Mutating a minibinder against Bacteroides chitobiase

The target is chitobiase from Bacteroides, possibly a single domain of it: DTYTGFCIIKEGTKISKSGWEVLSFTTQEASGEGAGNGLAKCLIDGDTETFWHAKWQGGSDPLPYDIVIDMKQNIQIAQVELLPRGRGSNNPIKVVEFAASEDNVNWTPIGRFGFTNQDAALEYYVKSIKARYIRLTIPDDGGNSTVAAIRELDVKGTIINLEHHHHHH

The starting binder is: MSKLIFGFSEDSKFTVDGKTYTMKELVKMAQNGDDVGLQLTKDEKKRKVLRVFDSDGKLKAEFVPDKNQVIQ

Predicted structure:
């Protein structure tokens, strides 16, 4: 059965990461990847030449690894995108998980996916919920190791304006 | 069909574990949280691919688009 239309997969708009903050992380490589590299904040700095890397110099931290990000706005999340370290690098991540939260206390899982260390970004269609916080997890099952790196995380969705009805501040 | 977004029509059909879904149905299921995971990416040959994962993150299917939108 042949269909001649074009693919109409609604994508969310890529949300600006200006002002985002890493609130917590299980692990990072603070020195072994060079100045300004390896840090959890590299995941959201918009610089595709830097990456977050799990600690490896002087020992490794045990899995699982979490990175919690405050997006500073409520967002109806549609997709999450990861840019891997890239082909040829030692980055054997097999599985990633995402969760999201409105309050950094109550977390909803929004997906568990395979991961390939490739040059092209991996765009995941996740459970679409409203949230201000997102958590990336490298879980301790699914074949992951203590070697993990990701250049960028981006979120696509719609910003939700919550300030119109109660005059709060 | 003058324009393709990632090369797949919303009415393209995909067979996963013996059941046939449209792209629209797969996206809806993923975004509702219905035990299907979707990844859009490019492979080493720069082809756009759709990968389908189960709730454990295990790869169930991989599809490469073509312009005739017949997906087996």

All structures and binding effects here are predicted by computation, not measured in a laboratory.

Design 1. With I5W, predicted binding is essentially unchanged, so the starting binder remains the parent sequence. Ile5, in a binder loop, only grazes target Ile9, and the larger tryptophan finds no lasting partner. Binder Phe53 picks up a contact with target Phe113, to no evident benefit.

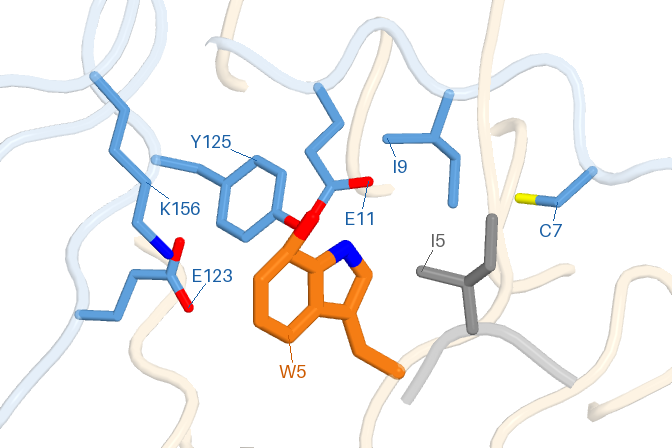
I5W near target Ile9 and Tyr125, with the old side chain gray, the new one orange and target residues blue. The close-ups each come from a single predicted structure, whose polar contacts are dashed; the discussion ignores those that don't recur across predictions.

Design 2. Q31L, N32D and F53D together give a far poorer predicted binder, with no reliable placement on the target. In the parent, Gln31 in helix 1 hydrogen-bonds to the backbones of target Ala78 and Ser128 and leans on Tyr125. Binder Asn32 brushes Lys127, and Phe53 in strand 4 covers Gly114. Leucine cannot make side-chain hydrogen bonds, and aspartate puts a charge where a ring sat, so either could be responsible.

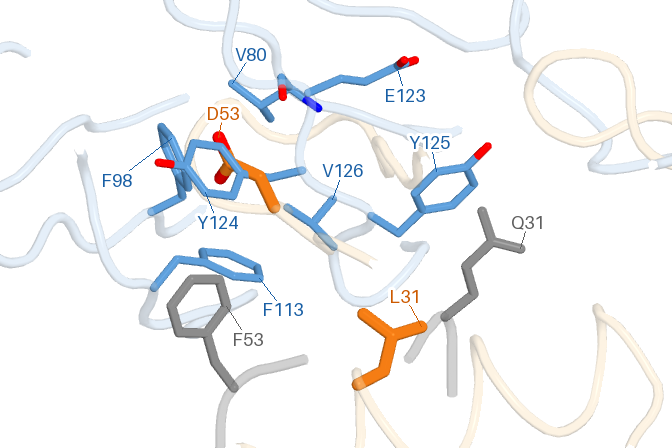
Q31L and F53D laid onto the parent's pose, with target Phe113 and Tyr125.

Design 3. The combination K3Y, K13F and A30I scores below the parent. The binder's new Tyr3 meets the target's own Tyr3, while Phe13 contributes no contact. The binder moves, and although its Arg51 gains a hydrogen bond to target Thr116, its Val27 and Gln31 lose Tyr125. Isoleucine may be too bulky at position 30, where alanine lightly touched that tyrosine, but this mutation is not tested alone.

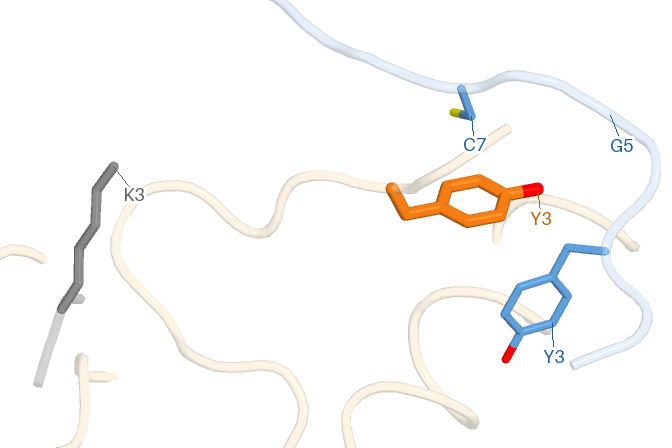
K3Y with the old binder laid onto the new pose, beside target Tyr3, Gly5 and Cys7.

Design 4. S9V, L38V and V70S leave predicted binding about where it was, and the parent stays. Binder loop positions 9 and 70 have no persistent contact before or after. In strand 3, Val38 keeps both of leucine's interactions with target Tyr125, a backbone hydrogen bond and a packing contact, so a shorter hydrophobic side chain seems adequate.

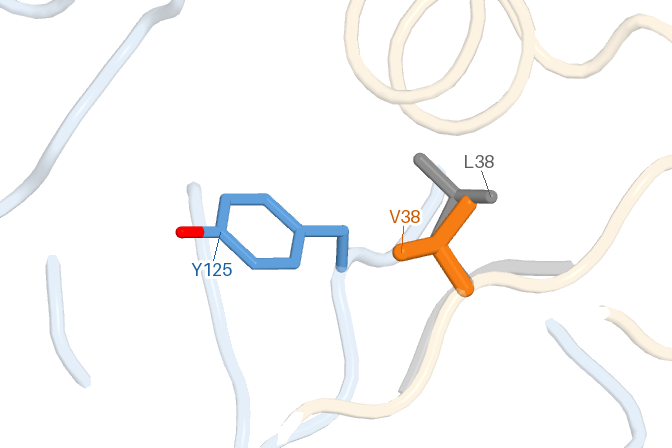
L38V beside target Tyr125.

Design 5. L40F is a better predicted binder and becomes the parent sequence. Like leucine, Phe40 in strand 3 pairs its backbone with target Glu123 and rests against Tyr125. Binder Glu10 also reaches target Ile9. The phenyl ring may fit the tyrosine more snugly, though position 40's unchanged partners do not by themselves explain the gain.

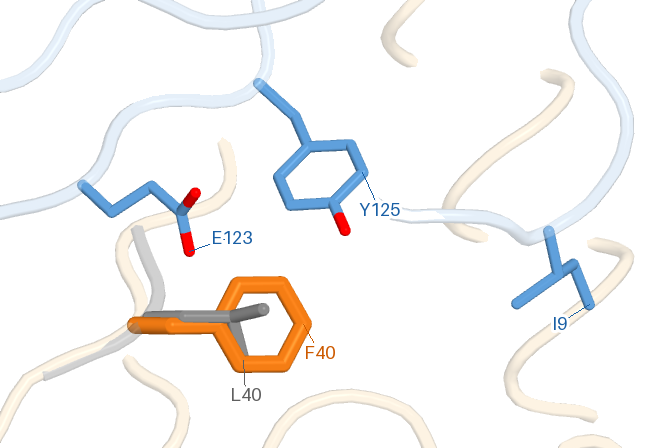
L40F with target Ile9, Glu123 and Tyr125.

Design 6. K28E scores level with the parent and is not kept. Lys28 in helix 1 has no regular partner, whereas glutamate lies against target Cys7. Neither that contact nor the reversed charge appears to matter much.

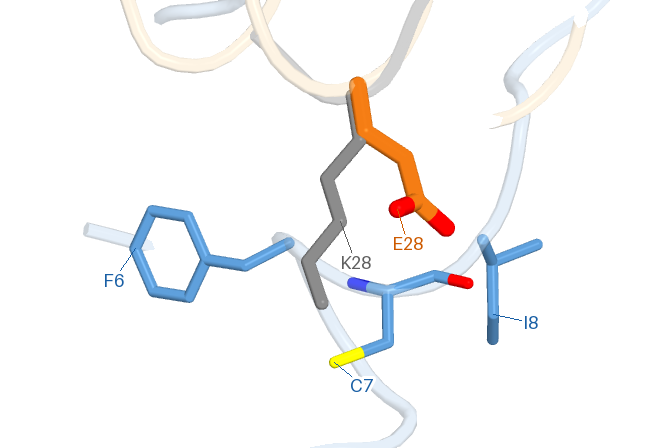
K28E near target Phe6, Cys7 and Ile8.

Design 7. Predicted binding is reduced by K24R, Q31N and D56Y. Binder Asn31 keeps the backbone bond to target Ser128 but loses Ala78 and Tyr125, plausibly because it is one carbon shorter than glutamine. Binder positions 24 and 10 both lose target Ile9, while Tyr56 preserves the loop's backbone bond to Arg112. The weaker grip of helix 1 is a likely cause.

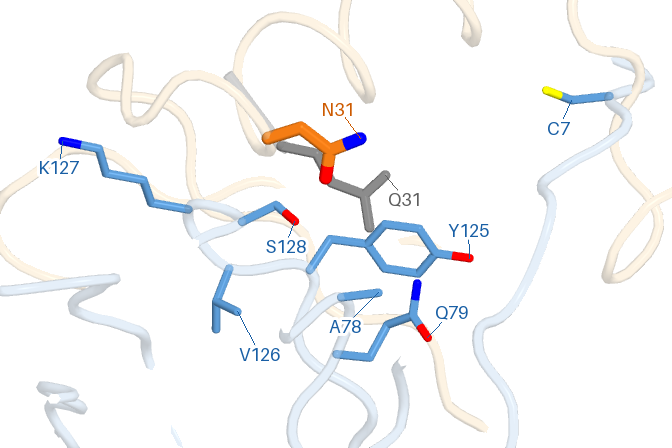
Q31N with target Ala78, Tyr125 and Ser128.

Design 8. A variant carrying E10D, A30P and G57A scores far below the parent. Binder Ala57 presses on target Val95 and Phe113 but lacks glycine's backbone bond to Gly114. Proline, which cannot donate a backbone hydrogen bond, may distort helix 1. The binder settles differently, with Gln31 losing target Ala78 and Tyr125, and positions 10 and 24 losing Ile9. The blame cannot be divided among the three.

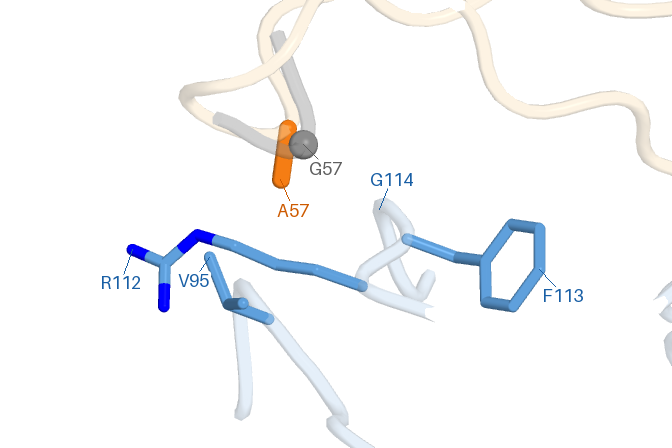
G57A with target Val95, Arg112, Phe113 and Gly114.

Design 9. S55A makes no appreciable difference to predicted binding and is set aside. Serine and alanine at this binder loop position both only skim target Arg112, so the hydroxyl seems dispensable.

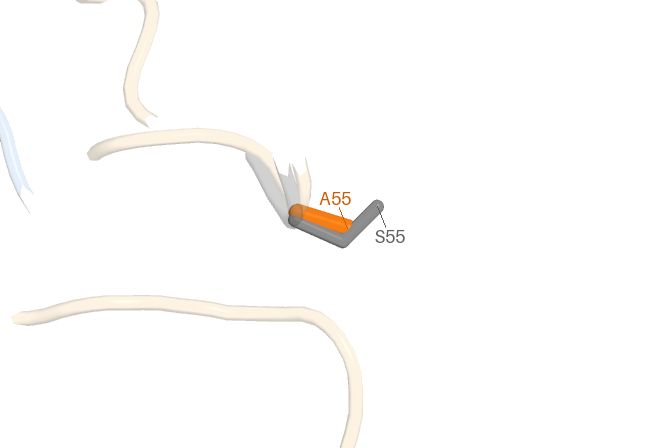
S55A, with no target residue close enough to be drawn.

Design 10. With Q39Y alone, predicted binding is sharply reduced, and no trustworthy complex emerges. In the parent, Gln39 in strand 3 lies against target Leu122 and Tyr124 and hydrogen-bonds to both Tyr124 and the Gly114 backbone. Its slim amide thus links two target strands, and a rigid, bulky ring probably cannot fit the space or reproduce those bonds.

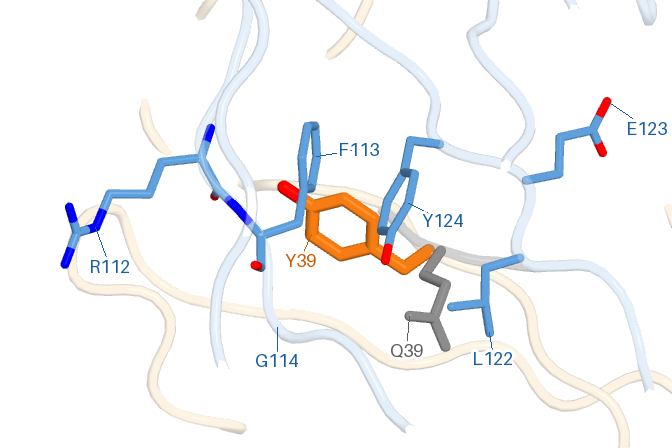
Q39Y laid onto the parent's pose, among target Gly114, Leu122 and Tyr124.

Design 11. K3E, F40W and R51L produce a much poorer predicted binder whose position on the target is uncertain. Binder Lys3 has little contact to lose, but leucine cannot replace the hydrogen bond from Arg51 in strand 4 to target Gln118. Tryptophan may also overfill the space beside target Tyr125. The effects cannot be separated.

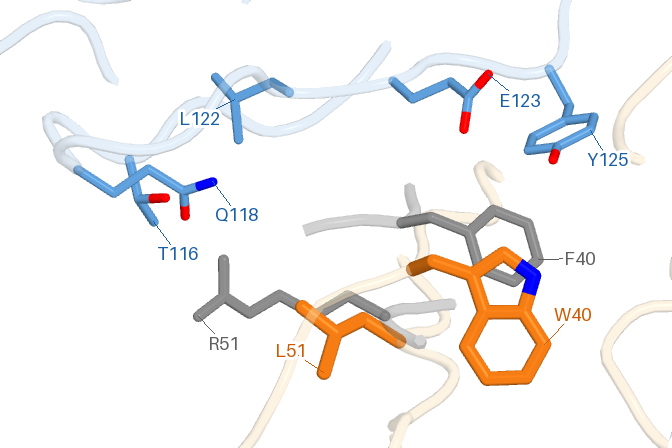
F40W and R51L with target Gln118, Glu123 and Tyr125.

Design 12. With N32H, F40E and D56W, the design scores below the parent. Binder Glu40 retains the backbone pairing and adds a hydrogen bond to target Tyr125, but it brings negative charge close to target Glu11 and Glu123, so repulsion is a reasonable suspect. His32 still just brushes target Lys127, and Trp56 adds contact with Arg112. Elsewhere, binder Glu10 and Lys24 lose Ile9, and Gln31 loses its bond to Ala78.

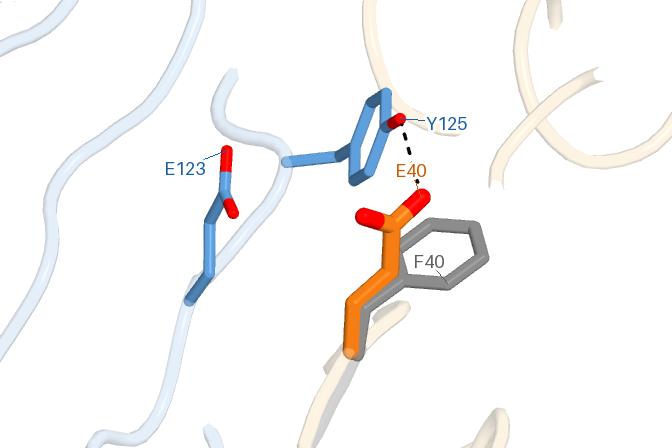
F40E beside target Glu123 and Tyr125.

Design 13. Predicted binding is improved by F6G, F40V and K42L, and all three pass into the new parent sequence. Binder Phe6 had no stable contact, but glycine lets this loop's backbone hydrogen-bond to target Tyr125, perhaps through added flexibility. Val40 keeps Glu123 and Tyr125, showing that a ring is not required there. Leu42 trades lysine's backbone bond to Gln118 for nonpolar contact with Ala120. Binder Lys28, Ala30 and Phe53 gain target Ile9, Tyr125 and Phe113 respectively, while Glu10 loses Ile9 and Gln31 loses Tyr125. The credit belongs to the set.

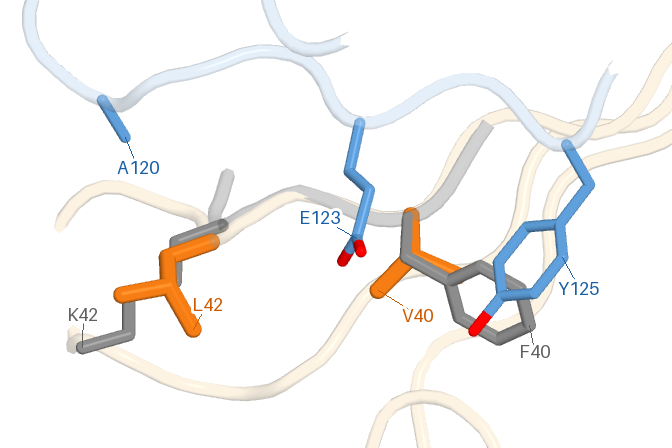
F40V and K42L with target Ala120, Glu123 and Tyr125.

Design 14. L42M scores about the same as the parent, which is retained. Methionine in strand 3 only glances off target Gln118 and Ala120, suggesting that leucine's closer contact with Ala120 is not critical.

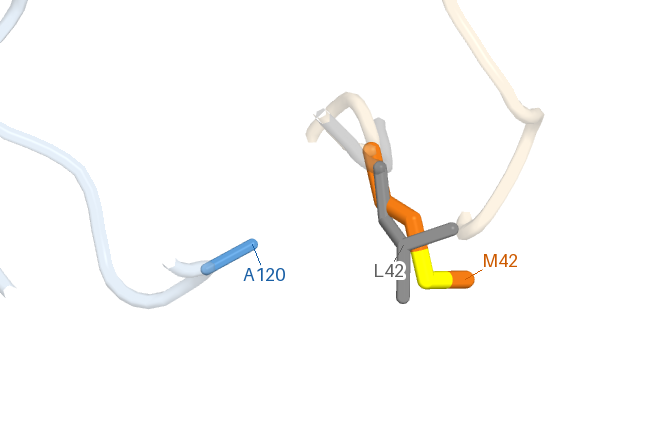
L42M beside target Ala120.

Design 15. K28E, now on the newer parent, leaves predicted binding unchanged and is dropped. Glutamate gives up lysine's contact with target Ile9, while the binder's Gly6 backbone gains a hydrogen bond to target Glu11. Either charge seems acceptable at this helix position.

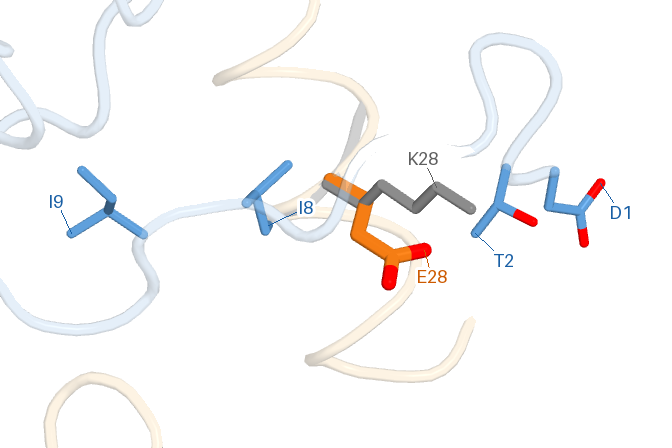
K28E near target Ile8 and Ile9.

Design 16. G57I is a far poorer predicted binder. Isoleucine touches target Val95, Arg112 and Phe113, but the backbone bond to Gly114 disappears, as it does with alanine. Binder Asp56 also loses its bond to Arg112, Gln39 its bond to Tyr124, and Phe53 its contact with Phe113. A new bond from binder Gly6 to Glu11 does not compensate. This loop probably needs glycine to approach the target's backbone closely.

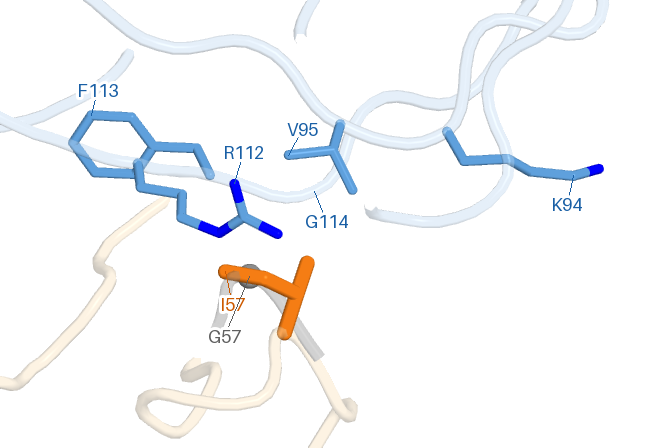
G57I with target Val95, Arg112, Phe113 and Gly114.

Design 17. G6R, Q39L and S55Y greatly reduce predicted binding, leaving no dependable binding mode. Leucine at binder position 39 is near glutamine in size but cannot make its bonds to target Gly114 and Tyr124. That fits the Q39Y result, although arginine could also disturb the Gly6 loop at Tyr125, and tyrosine adds bulk near Arg112.

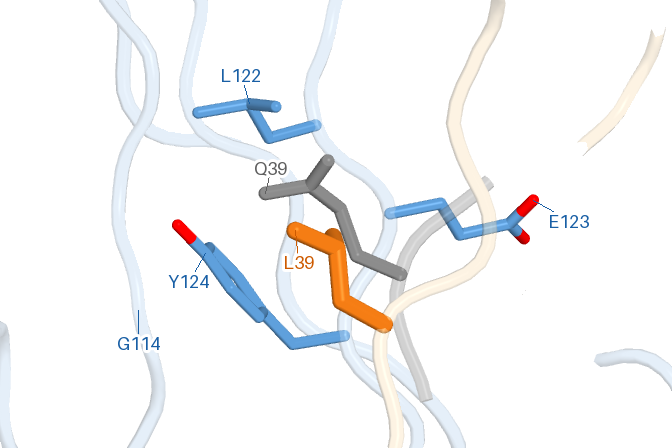
Q39L with target Gly114, Leu122 and Tyr124.

Design 18. G6F, Q39N and S55K score far below the parent, with no convincing complex. Earlier parents tolerate Phe6, which casts more suspicion on binder Asn39: it keeps the amide but may be too short to bridge target Gly114 and Tyr124. Lys55 could also be repelled by target Arg112, so the cause remains open.

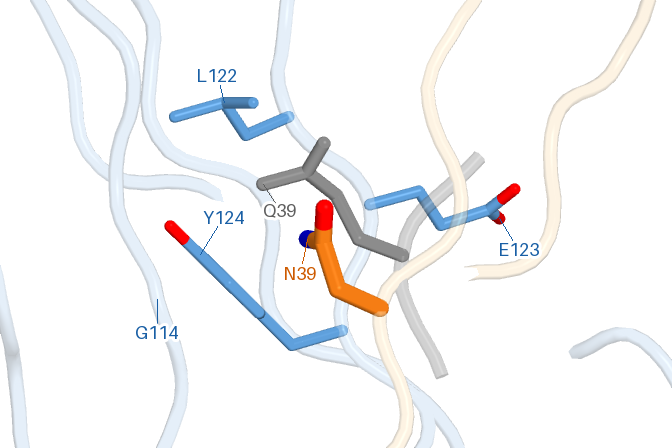
Q39N with target Gly114, Leu122 and Tyr124.

The best overall is design 13, which carries F6G, L40V and K42L relative to the start. It is a far better predicted binder than the starting sequence, with a confidently modelled interface.

Its sequence is: MSKLIGGFSEDSKFTVDGKTYTMKELVKMAQNGDDVGLQVTLDEKKRKVLRVFDSDGKLKAEFVPDKNQVIQ

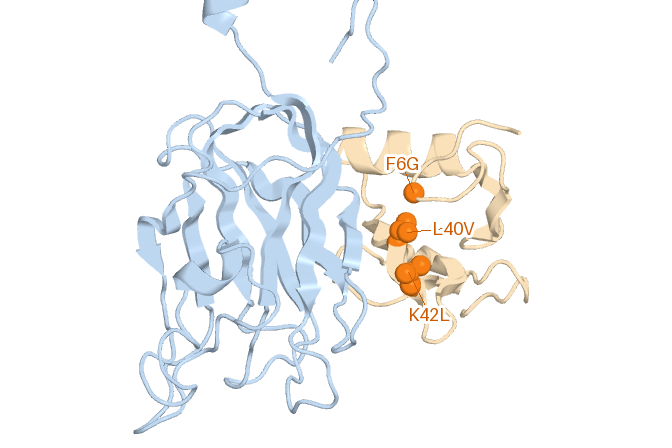
The final complex, with the target pale blue, the binder pale orange and side chains that differ from the start as orange spheres.

For this target, the predictions favor a binder strand that pairs with the backbone of Glu123 and Tyr125 through positions 40 and 38. Both suit hydrophobic side chains: leucine or valine at 38, and phenylalanine or, in the final combination, valine at 40. Between them, binder Gln39 bridges target Gly114 and Tyr124, and every design replacing it fares far worse. Binder Thr41, never mutated, adds hydrogen bonds to target Gln118 and Ala121.

On one side, the predictions favor Gly57 for backbone bonding to target Gly114, with binder Phe53 covering Phe113 and Gly114. On the other, binder Val27, Ala30 and the Gly6 loop gather around target Tyr125, while Gln31 bonds to the backbones of Lys10 and Ser128. Binder positions 28, 42 and 55 tolerate the single substitutions tried.

The clearest things to avoid are a bulky ring at 39 and a large side chain at 57. Combined mutations also argue, less firmly, against negative charge or tryptophan at 40, proline or bulk at 30, and replacing Gln31 or Phe53.